The target is a STAS-like domain-containing protein from Alteromonadales.

Target sequence: MSEGIMEYKINLAKDFSEFPFGRYKDTDGEFTGEAFREDHLRPILIKIKSEDTLLIDLADVAIGIGSSFLNESFAGAVKKGYIDKESFLKILKIKCDDDLYEKEIKEYIIDATMNKNARS

Starting minibinder sequence: SKIEKIMEFFEKVIEKIRKIKSIEDVEKLAEFINSEDLSPDVRKFANIFLERLKKLFEKGSEKFDEFLEDAADDFEFFMKIGKKKELKALLKAQ

Predicted complex (target, then binder):
Amino acid sequence: MSEGIMEYKINLAKDFSEFPFGRYKDTDGEFTGEAFREDHLRPILIKIKSEDTLLIDLADVAIGIGSSFLNESFAGAVKKGYIDKESFLKILKIKCDDDLYEKEIKEYIIDATMNKNARS
Amino acid sequence: SKIEKIMEFFEKVIEKIRKIKSIEDVEKLAEFINSEDLSPDVRKFANIFLERLKKLFEKGSEKFDEFLEDAADDFEFFMKIGKKKELKALLKAQ
Repeated sequence: MSEGIMEYKINLAKDFSEFPFGRYKDTDGEFTGEAFREDHLRPILIKIKSEDTLLIDLADVAIGIGSSFLNESFAGAVKKGYIDKESFLKILKIKCDDDLYEKEIKEYIIDATMNKNARS
Repeated sequence: SKIEKIMEFFEKVIEKIRKIKSIEDVEKLAEFINSEDLSPDVRKFANIFLERLKKLFEKGSEKFDEFLEDAADDFEFFMKIGKKKELKALLKAQ
């Protein structure tokens, strides 16, 4: 029984855009990595607990997702301090026909350098 | 294959992006994209890209060069993923 455990779900195409593209809202448009991070990821990530999960379903995107979008949204969440990288890797699930996007997303998160020990 | 045609299209777009220096180059890229026989989804994606490209170029923004570099990186990533998907499909068919 998963009482008290939350299973958050986002379908990128249906909840955000079939054609996600670009990094920054002010230069690249409204369906960018920054917009996805701020409007869809942040509200979940700031309240998600270690036993919860967040599933990002990528299967319905029309042609694909660029590296700038993925980096700005997922690695950007770590850089902004919405979640630490170890917690993010634990709770994040990527749904797609294969694991290609999941591998890239996780590498971007691992490489994100938001240092949680700024002044211990 | 359909994936190969898409990758060839992106490869040509990347090549042209890297040579952009003037409004004429932006217009030539738009003409190239508009003349290509693209599927409806690729056409929608290409139009989104062109709209942003033209807008940023008209602003004369320092961000224009960063946009171009990010777009080229994104299109190279599309080709990387596409090639991996084709290889997986080929091996699975055996």

All structures and binding outcomes described here were computed by a structure prediction model, and none was measured.

## Variant 1: D74Q

With D74Q, in the binder's fourth helix, predicted affinity fell sharply, and the starting design remained the parent sequence. The aspartate had hydrogen-bonded to the backbone and side chains of target S67 and S68, at the start of a helix. Glutamine lost these bonds and reached the backbone of target G22 instead. A short carboxylate suits the exposed backbone NH groups at such a helix end, which a longer, neutral amide probably could not engage as well.

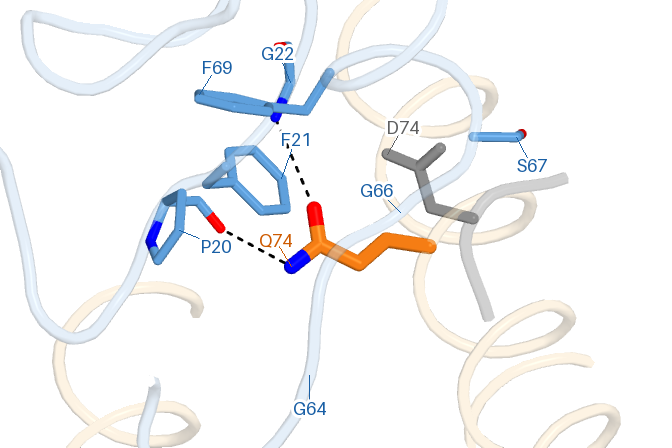
D74Q near target G22, S67 and S68, with the old side chain in gray, the new one in orange and target residues in blue. The close-ups each come from a single predicted structure, whose polar contacts are dashed; only those that persist from model to model count as bonds in the text.

## Variant 2: F78I

F78I, also in helix 4, improved the modelled interface and was carried into the parent sequence. Isoleucine lay against the same target loop residues as phenylalanine: G64, I65 and G66. Elsewhere, binder F10 gained contact with target I63, and binder F45 with target F19. The smaller side chain may have let the binder settle closer to this glycine-rich loop.

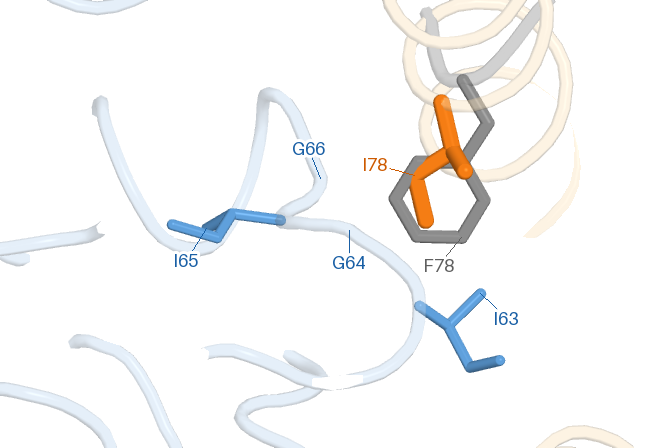
F78I beside target G64, I65 and G66.

## Variant 3: I81V

Predicted binding was essentially unchanged by I81V, so the parent sequence stood. Valine, one turn further along helix 4, kept the isoleucine's contacts with target L100 and Y101. This hydrophobic patch apparently did not need the extra carbon.

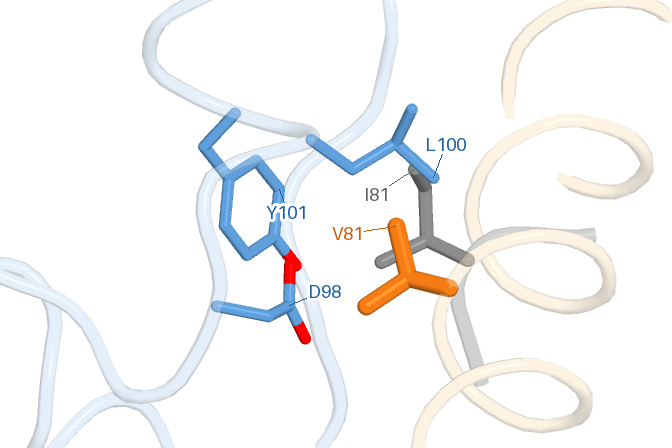
I81V next to target L100 and Y101.

## Variant 4: D74T+K85Y

D74T+K85Y made predicted binding much weaker and was discarded. Threonine kept a hydrogen bond to target S68 but lost those to S67 and to the backbone of both serines. Tyrosine at binder position 85 still touched target D98, without the lysine's salt bridge. Either substitution could have contributed, although the resemblance to D74Q pointed to the loss of the aspartate.

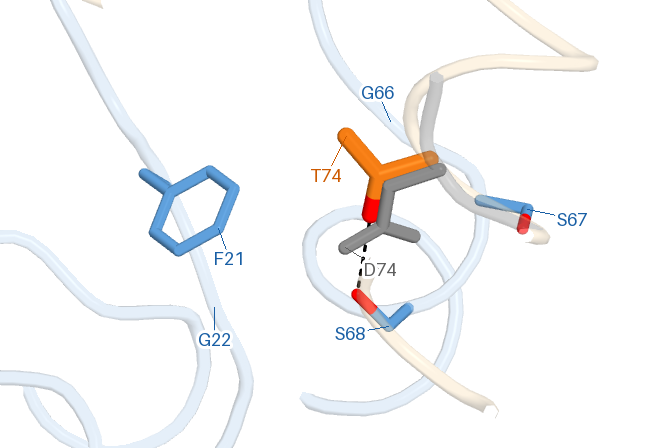
D74T near target G66, S67 and S68.

## Variant 5: F45Y+I78P

F45Y+I78P left predicted affinity about level and was not adopted. In binder helix 3, tyrosine met target F19, F21 and I63, just as phenylalanine had. Proline at position 78 gave up contact with the target's G64–G66 loop, while binder F77 picked up target I63 and G64. That shift may have compensated, though proline usually strains a helix.

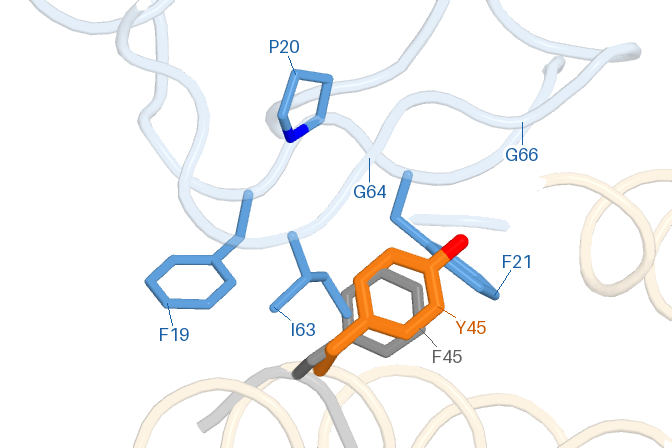
F45Y among target F19, F21 and I63.

## Variant 6: F77L+K84R

Predicted affinity rose with F77L+K84R, and this variant became the parent sequence. Leucine shed the phenylalanine's contacts with target I65, G66 and L70, kept S67, Y101 and E104, and added L100. Near the end of binder helix 4, K84 had only rested against target L100, whereas arginine also formed salt bridges with target D98 and D99. An aliphatic side chain suits the hydrophobic patch and a guanidinium suits the acidic residues beside it, but their contributions could not be separated.

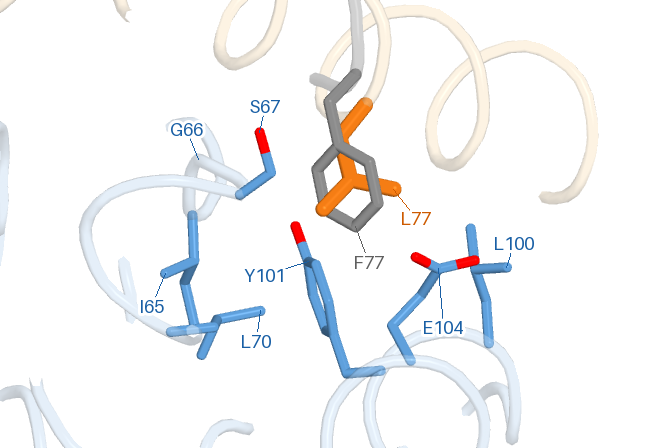
F77L with target S67, L100, Y101 and E104.

## Variant 7: K88R

The modelled interface was no better or worse with K88R, which was not retained. Arginine, toward the binder's C-terminus, preserved the lysine's salt bridge with target D98 and lay more closely against that residue. The two positive side chains seemed interchangeable here.

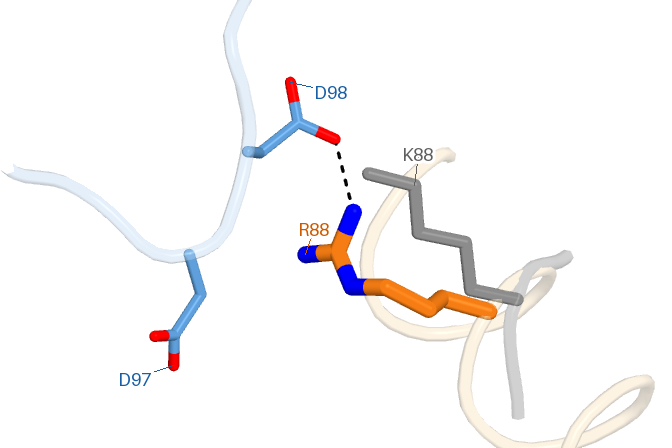
K88R near target D97 and D98.

## Variant 8: I81Y

I81Y had little effect on predicted binding, and the parent sequence kept its isoleucine. Tyrosine stayed against target L100 and Y101, traded contact with D98 for C96, and hydrogen-bonded to D97. The site evidently had room for a polar ring, but the added bond brought no net advantage.

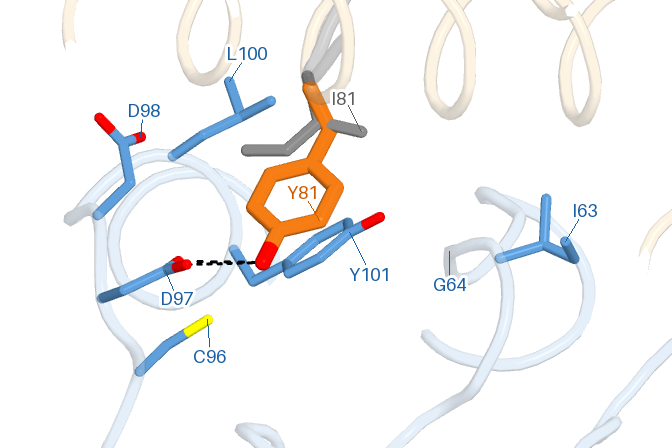
I81Y beside target C96, D97, L100 and Y101.

## Variant 9: D70H+K88N

The modelled interface deteriorated with D70H+K88N, and neither substitution was kept. Binder D70, in helix 4, had formed a salt bridge with target R23, which histidine replaced with a hydrogen bond. Asparagine at position 88 lost the salt bridge to target D98 and only grazed it. Binder E66 also lost its hold on target Y24. Weaker charge pairing was a plausible cause, but it could not be assigned to one position.

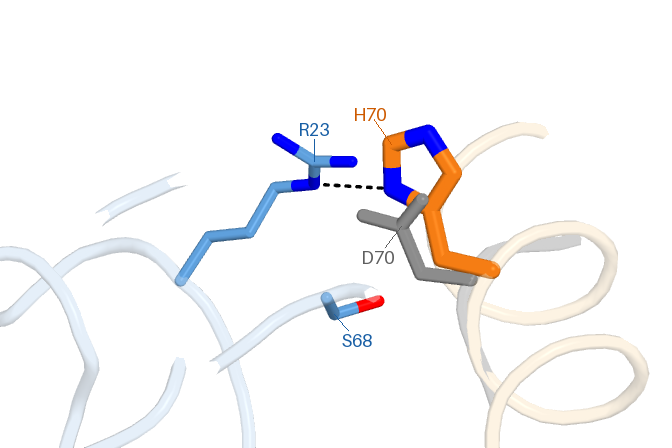
D70H near target R23 and S68.

## Variant 10: E69S+I81Y

With E69S+I81Y, predicted affinity held steady and the parent sequence stayed as it was. Neither glutamate nor serine at binder position 69 engaged the target consistently. Tyrosine again touched target C96, L100 and Y101 and hydrogen-bonded to D97. Since I81Y alone had been neutral, E69S appeared to matter little.

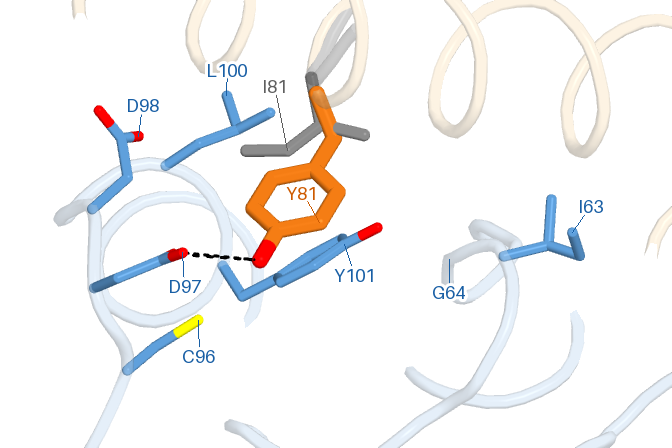
I81Y, from the E69S+I81Y variant, with target C96, D97, L100 and Y101.

## Variant 11: R52Y+R84V

R52Y+R84V gave about the same predicted binding as the parent sequence and was set aside. Tyrosine, in binder helix 3, kept contact with target D28 and G29 and added T27. Valine at position 84 still met target L100 but lost the salt bridges to D98 and D99. Those bridges were therefore dispensable in this combination, perhaps offset by a new one between binder K80 and target E104.

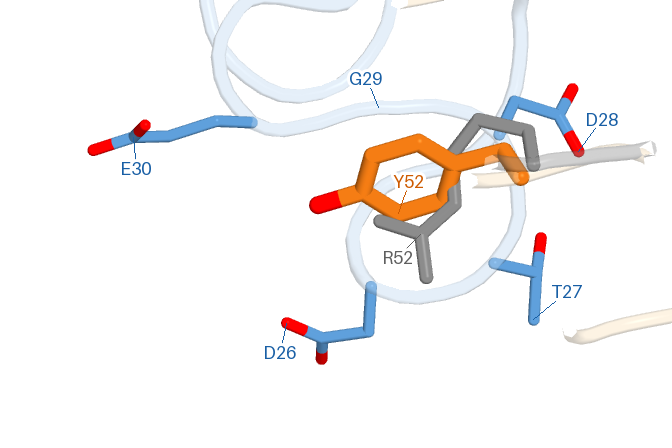
R52Y along target T27, D28 and G29.

## Variant 12: F75Y+R84F

Predicted affinity fell steeply with F75Y+R84F, so the pair was dropped. Binder F75, in helix 4, had lain against target F21, and R84 had engaged target D98, D99 and L100. Neither replacement stayed in contact with the target. Because losing the arginine had been tolerated in R52Y+R84V, lost charge alone was an unlikely explanation. The hydroxyl at 75 or the bulky ring at 84 may have disturbed the fit.

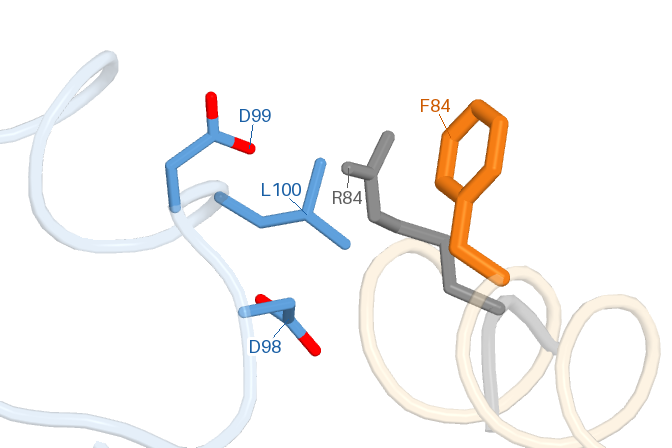
R84F near target D98, D99 and L100.

## Variant 13: K63R+G82L

K63R+G82L strengthened predicted binding and became the parent sequence. Early in binder helix 4, K63 had only brushed target Y24 and T27. Arginine rested against both and formed a salt bridge with target D28, despite approaching the positively charged target R23. Leucine made slight contact with target I63, where glycine had no lasting contact. The richer contacts at 63 may have helped, as may replacing a flexible glycine within a helix, but neither substitution was tested alone.

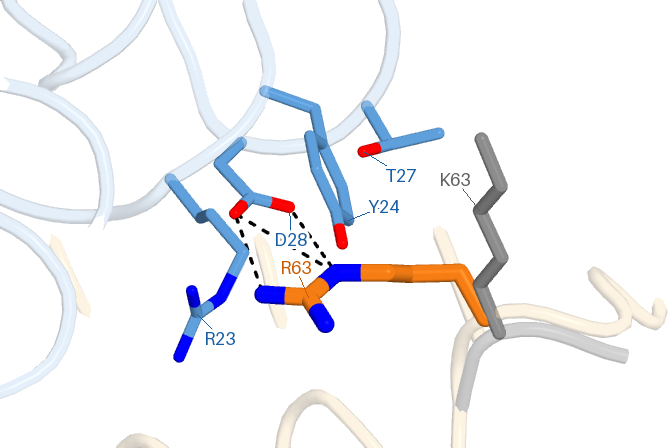
K63R among target R23, Y24, T27 and D28.

## Variant 14: F10L+R84H

F10L+R84H made no appreciable difference to the modelled interface and was not carried forward. Leucine, in binder helix 1, lost the phenylalanine's contact with target I63. Histidine at 84 stayed against target D98 and L100, with a hydrogen bond to D98 in place of the salt bridges. Binder K80 again paired with target E104, possibly making up some of the loss.

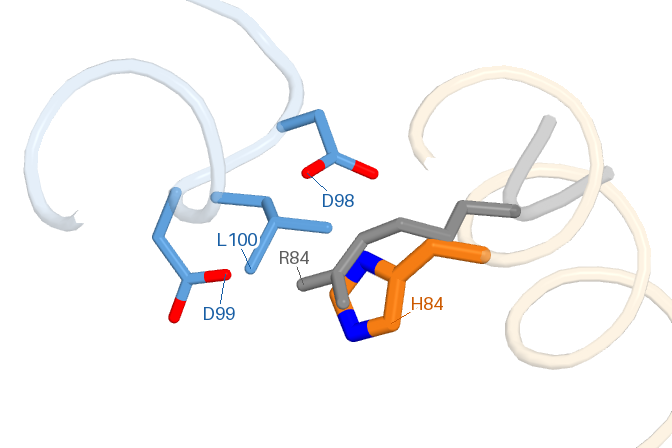
R84H beside target D98, D99 and L100.

## Variant 15: F45K+K80R

Predicted affinity neither rose nor fell with F45K+K80R, leaving the parent sequence in place. Lysine at 45 lost target F21 but kept F19 and I63, and hydrogen-bonded to the backbone of target P20 and G64. Its carbon chain probably stood in for part of the ring. Arginine at binder position 80 kept contact with target L100 and added a salt bridge to E104.

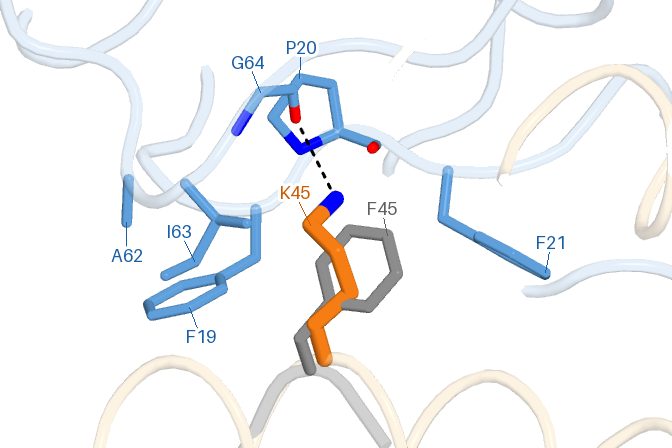
F45K with target F19, P20, I63 and G64.

## Variant 16: R52I+K88R

After R52I+K88R, predicted binding was much as before, and the variant was not taken up. Isoleucine lost the arginine's hydrogen bond to the backbone of target T27, but kept contact with D28 and G29 and reached F21. At binder position 88, a hydrogen bond to the backbone of target D97 gave way to a salt bridge with D98. Both exchanges may have been roughly even.

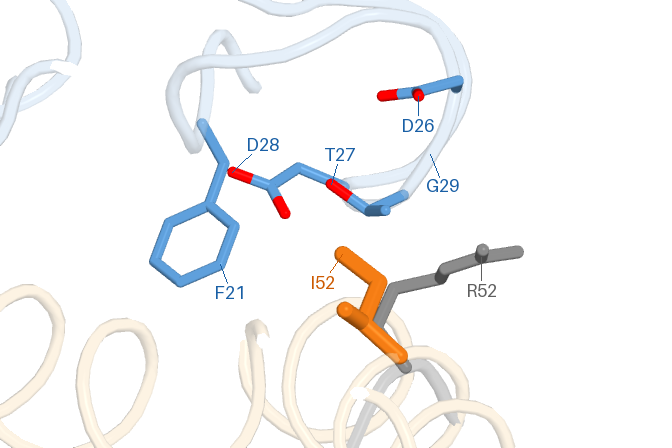
R52I near target F21, T27, D28 and G29.

## Variant 17: F45L+R52Q

The modelled interface held its level with F45L+R52Q, and the parent sequence was retained. Leucine touched target F21 and I63 but no longer F19. Glutamine remained against target D28 and G29 without bonding to the T27 backbone. Helix 3 of the binder thus seemed to need neither a ring at 45 nor a charge at 52.

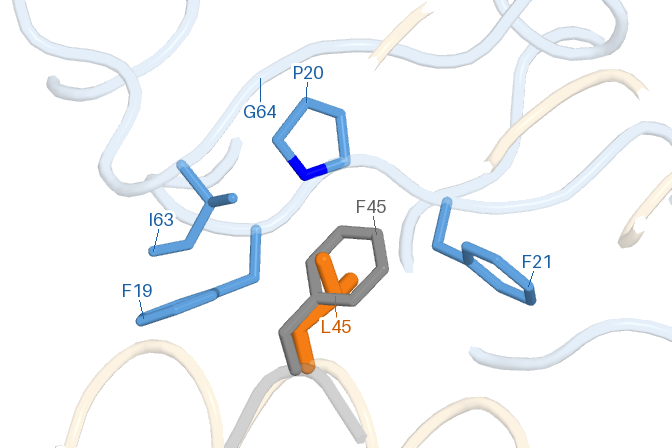
F45L with target F19, F21 and I63.

## Variant 18: R52Y

R52Y alone left predicted affinity essentially unchanged and was not kept. Tyrosine lay along target T27, D28 and G29, giving up the arginine's backbone hydrogen bond, while binder R63 lost contact with T27. As with isoleucine and glutamine, covering this loop appeared to be enough.

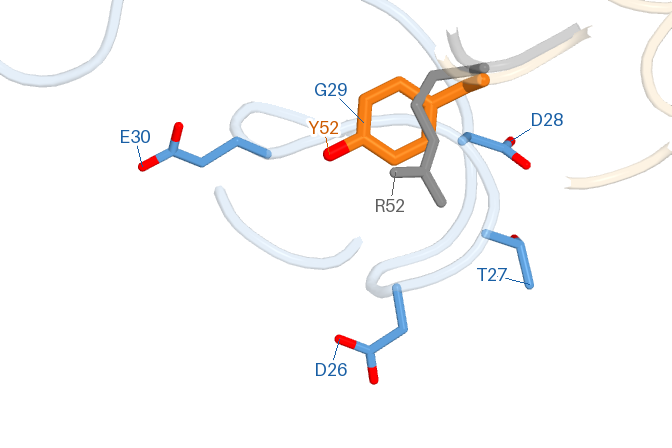
R52Y as a single substitution beside target T27, D28 and G29.

## Variant 19: I81A+L82M

With I81A+L82M, predicted binding stayed comparable to that of the parent sequence, which was kept. Alanine retained target Y101 but lost D98 and L100, while methionine made fuller contact with target I63 than leucine had. A gain at binder position 82 may have balanced a loss at 81, or neither may have mattered much.

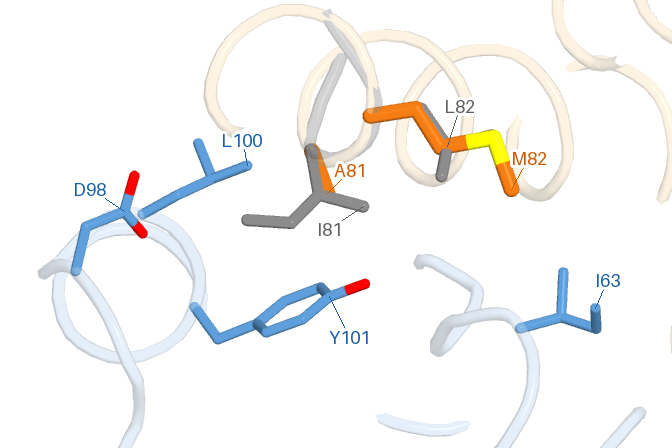
I81A+L82M near target I63, L100 and Y101.

## The final design and what the target favors

The best design came from variant 13 and carried K63R+F77L+F78I+G82L+K84R. Its predicted binding was much stronger than that of the starting design, and its interface was modelled with confidence.

Final sequence: SKIEKIMEFFEKVIEKIRKIKSIEDVEKLAEFINSEDLSPDVRKFANIFLERLKKLFEKGSERFDEFLEDAADDFELIMKILKRKELKALLKAQ

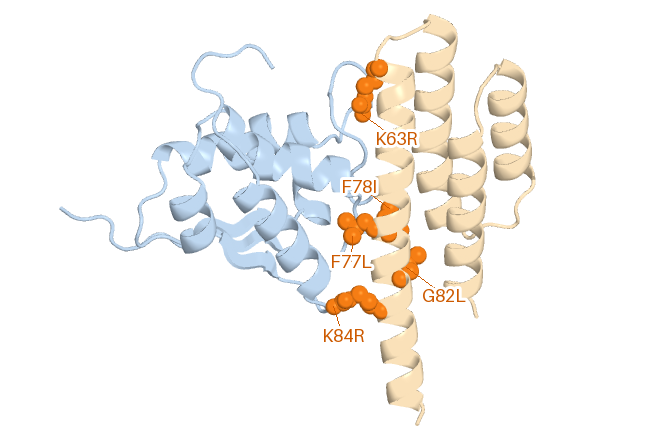
The final complex, with the target in pale blue, the binder in pale orange and side chains that differ from the start as orange spheres.

The predictions most clearly favored aspartate at binder position 74, hydrogen-bonded to target S67 and S68. Both variants that replaced it had far weaker predicted binding. Around it, they favored moderate-sized aliphatic side chains: I78 against the target's G64–I65 loop and, as part of a pair of substitutions, L77 against target L100 and Y101. Binder F45, I48, F49, F67 and F75 supplied hydrophobic cover for target F21, with F19 and I63 extending that surface.

The favored charge pattern placed binder D70 opposite target R23, binder R63 opposite target D28, and basic residues at 84 and 88 near the target's acidic D97–D99 stretch. Evidence for these came mostly from paired substitutions, and position 84 also tolerated valine or histidine. Binder positions 45, 52 and 81 accepted varied side chains with no predicted gain. The changes to avoid, on these predictions, were replacing D74, removing the charges at 70 and 88 together, and combining tyrosine at 75 with phenylalanine at 84.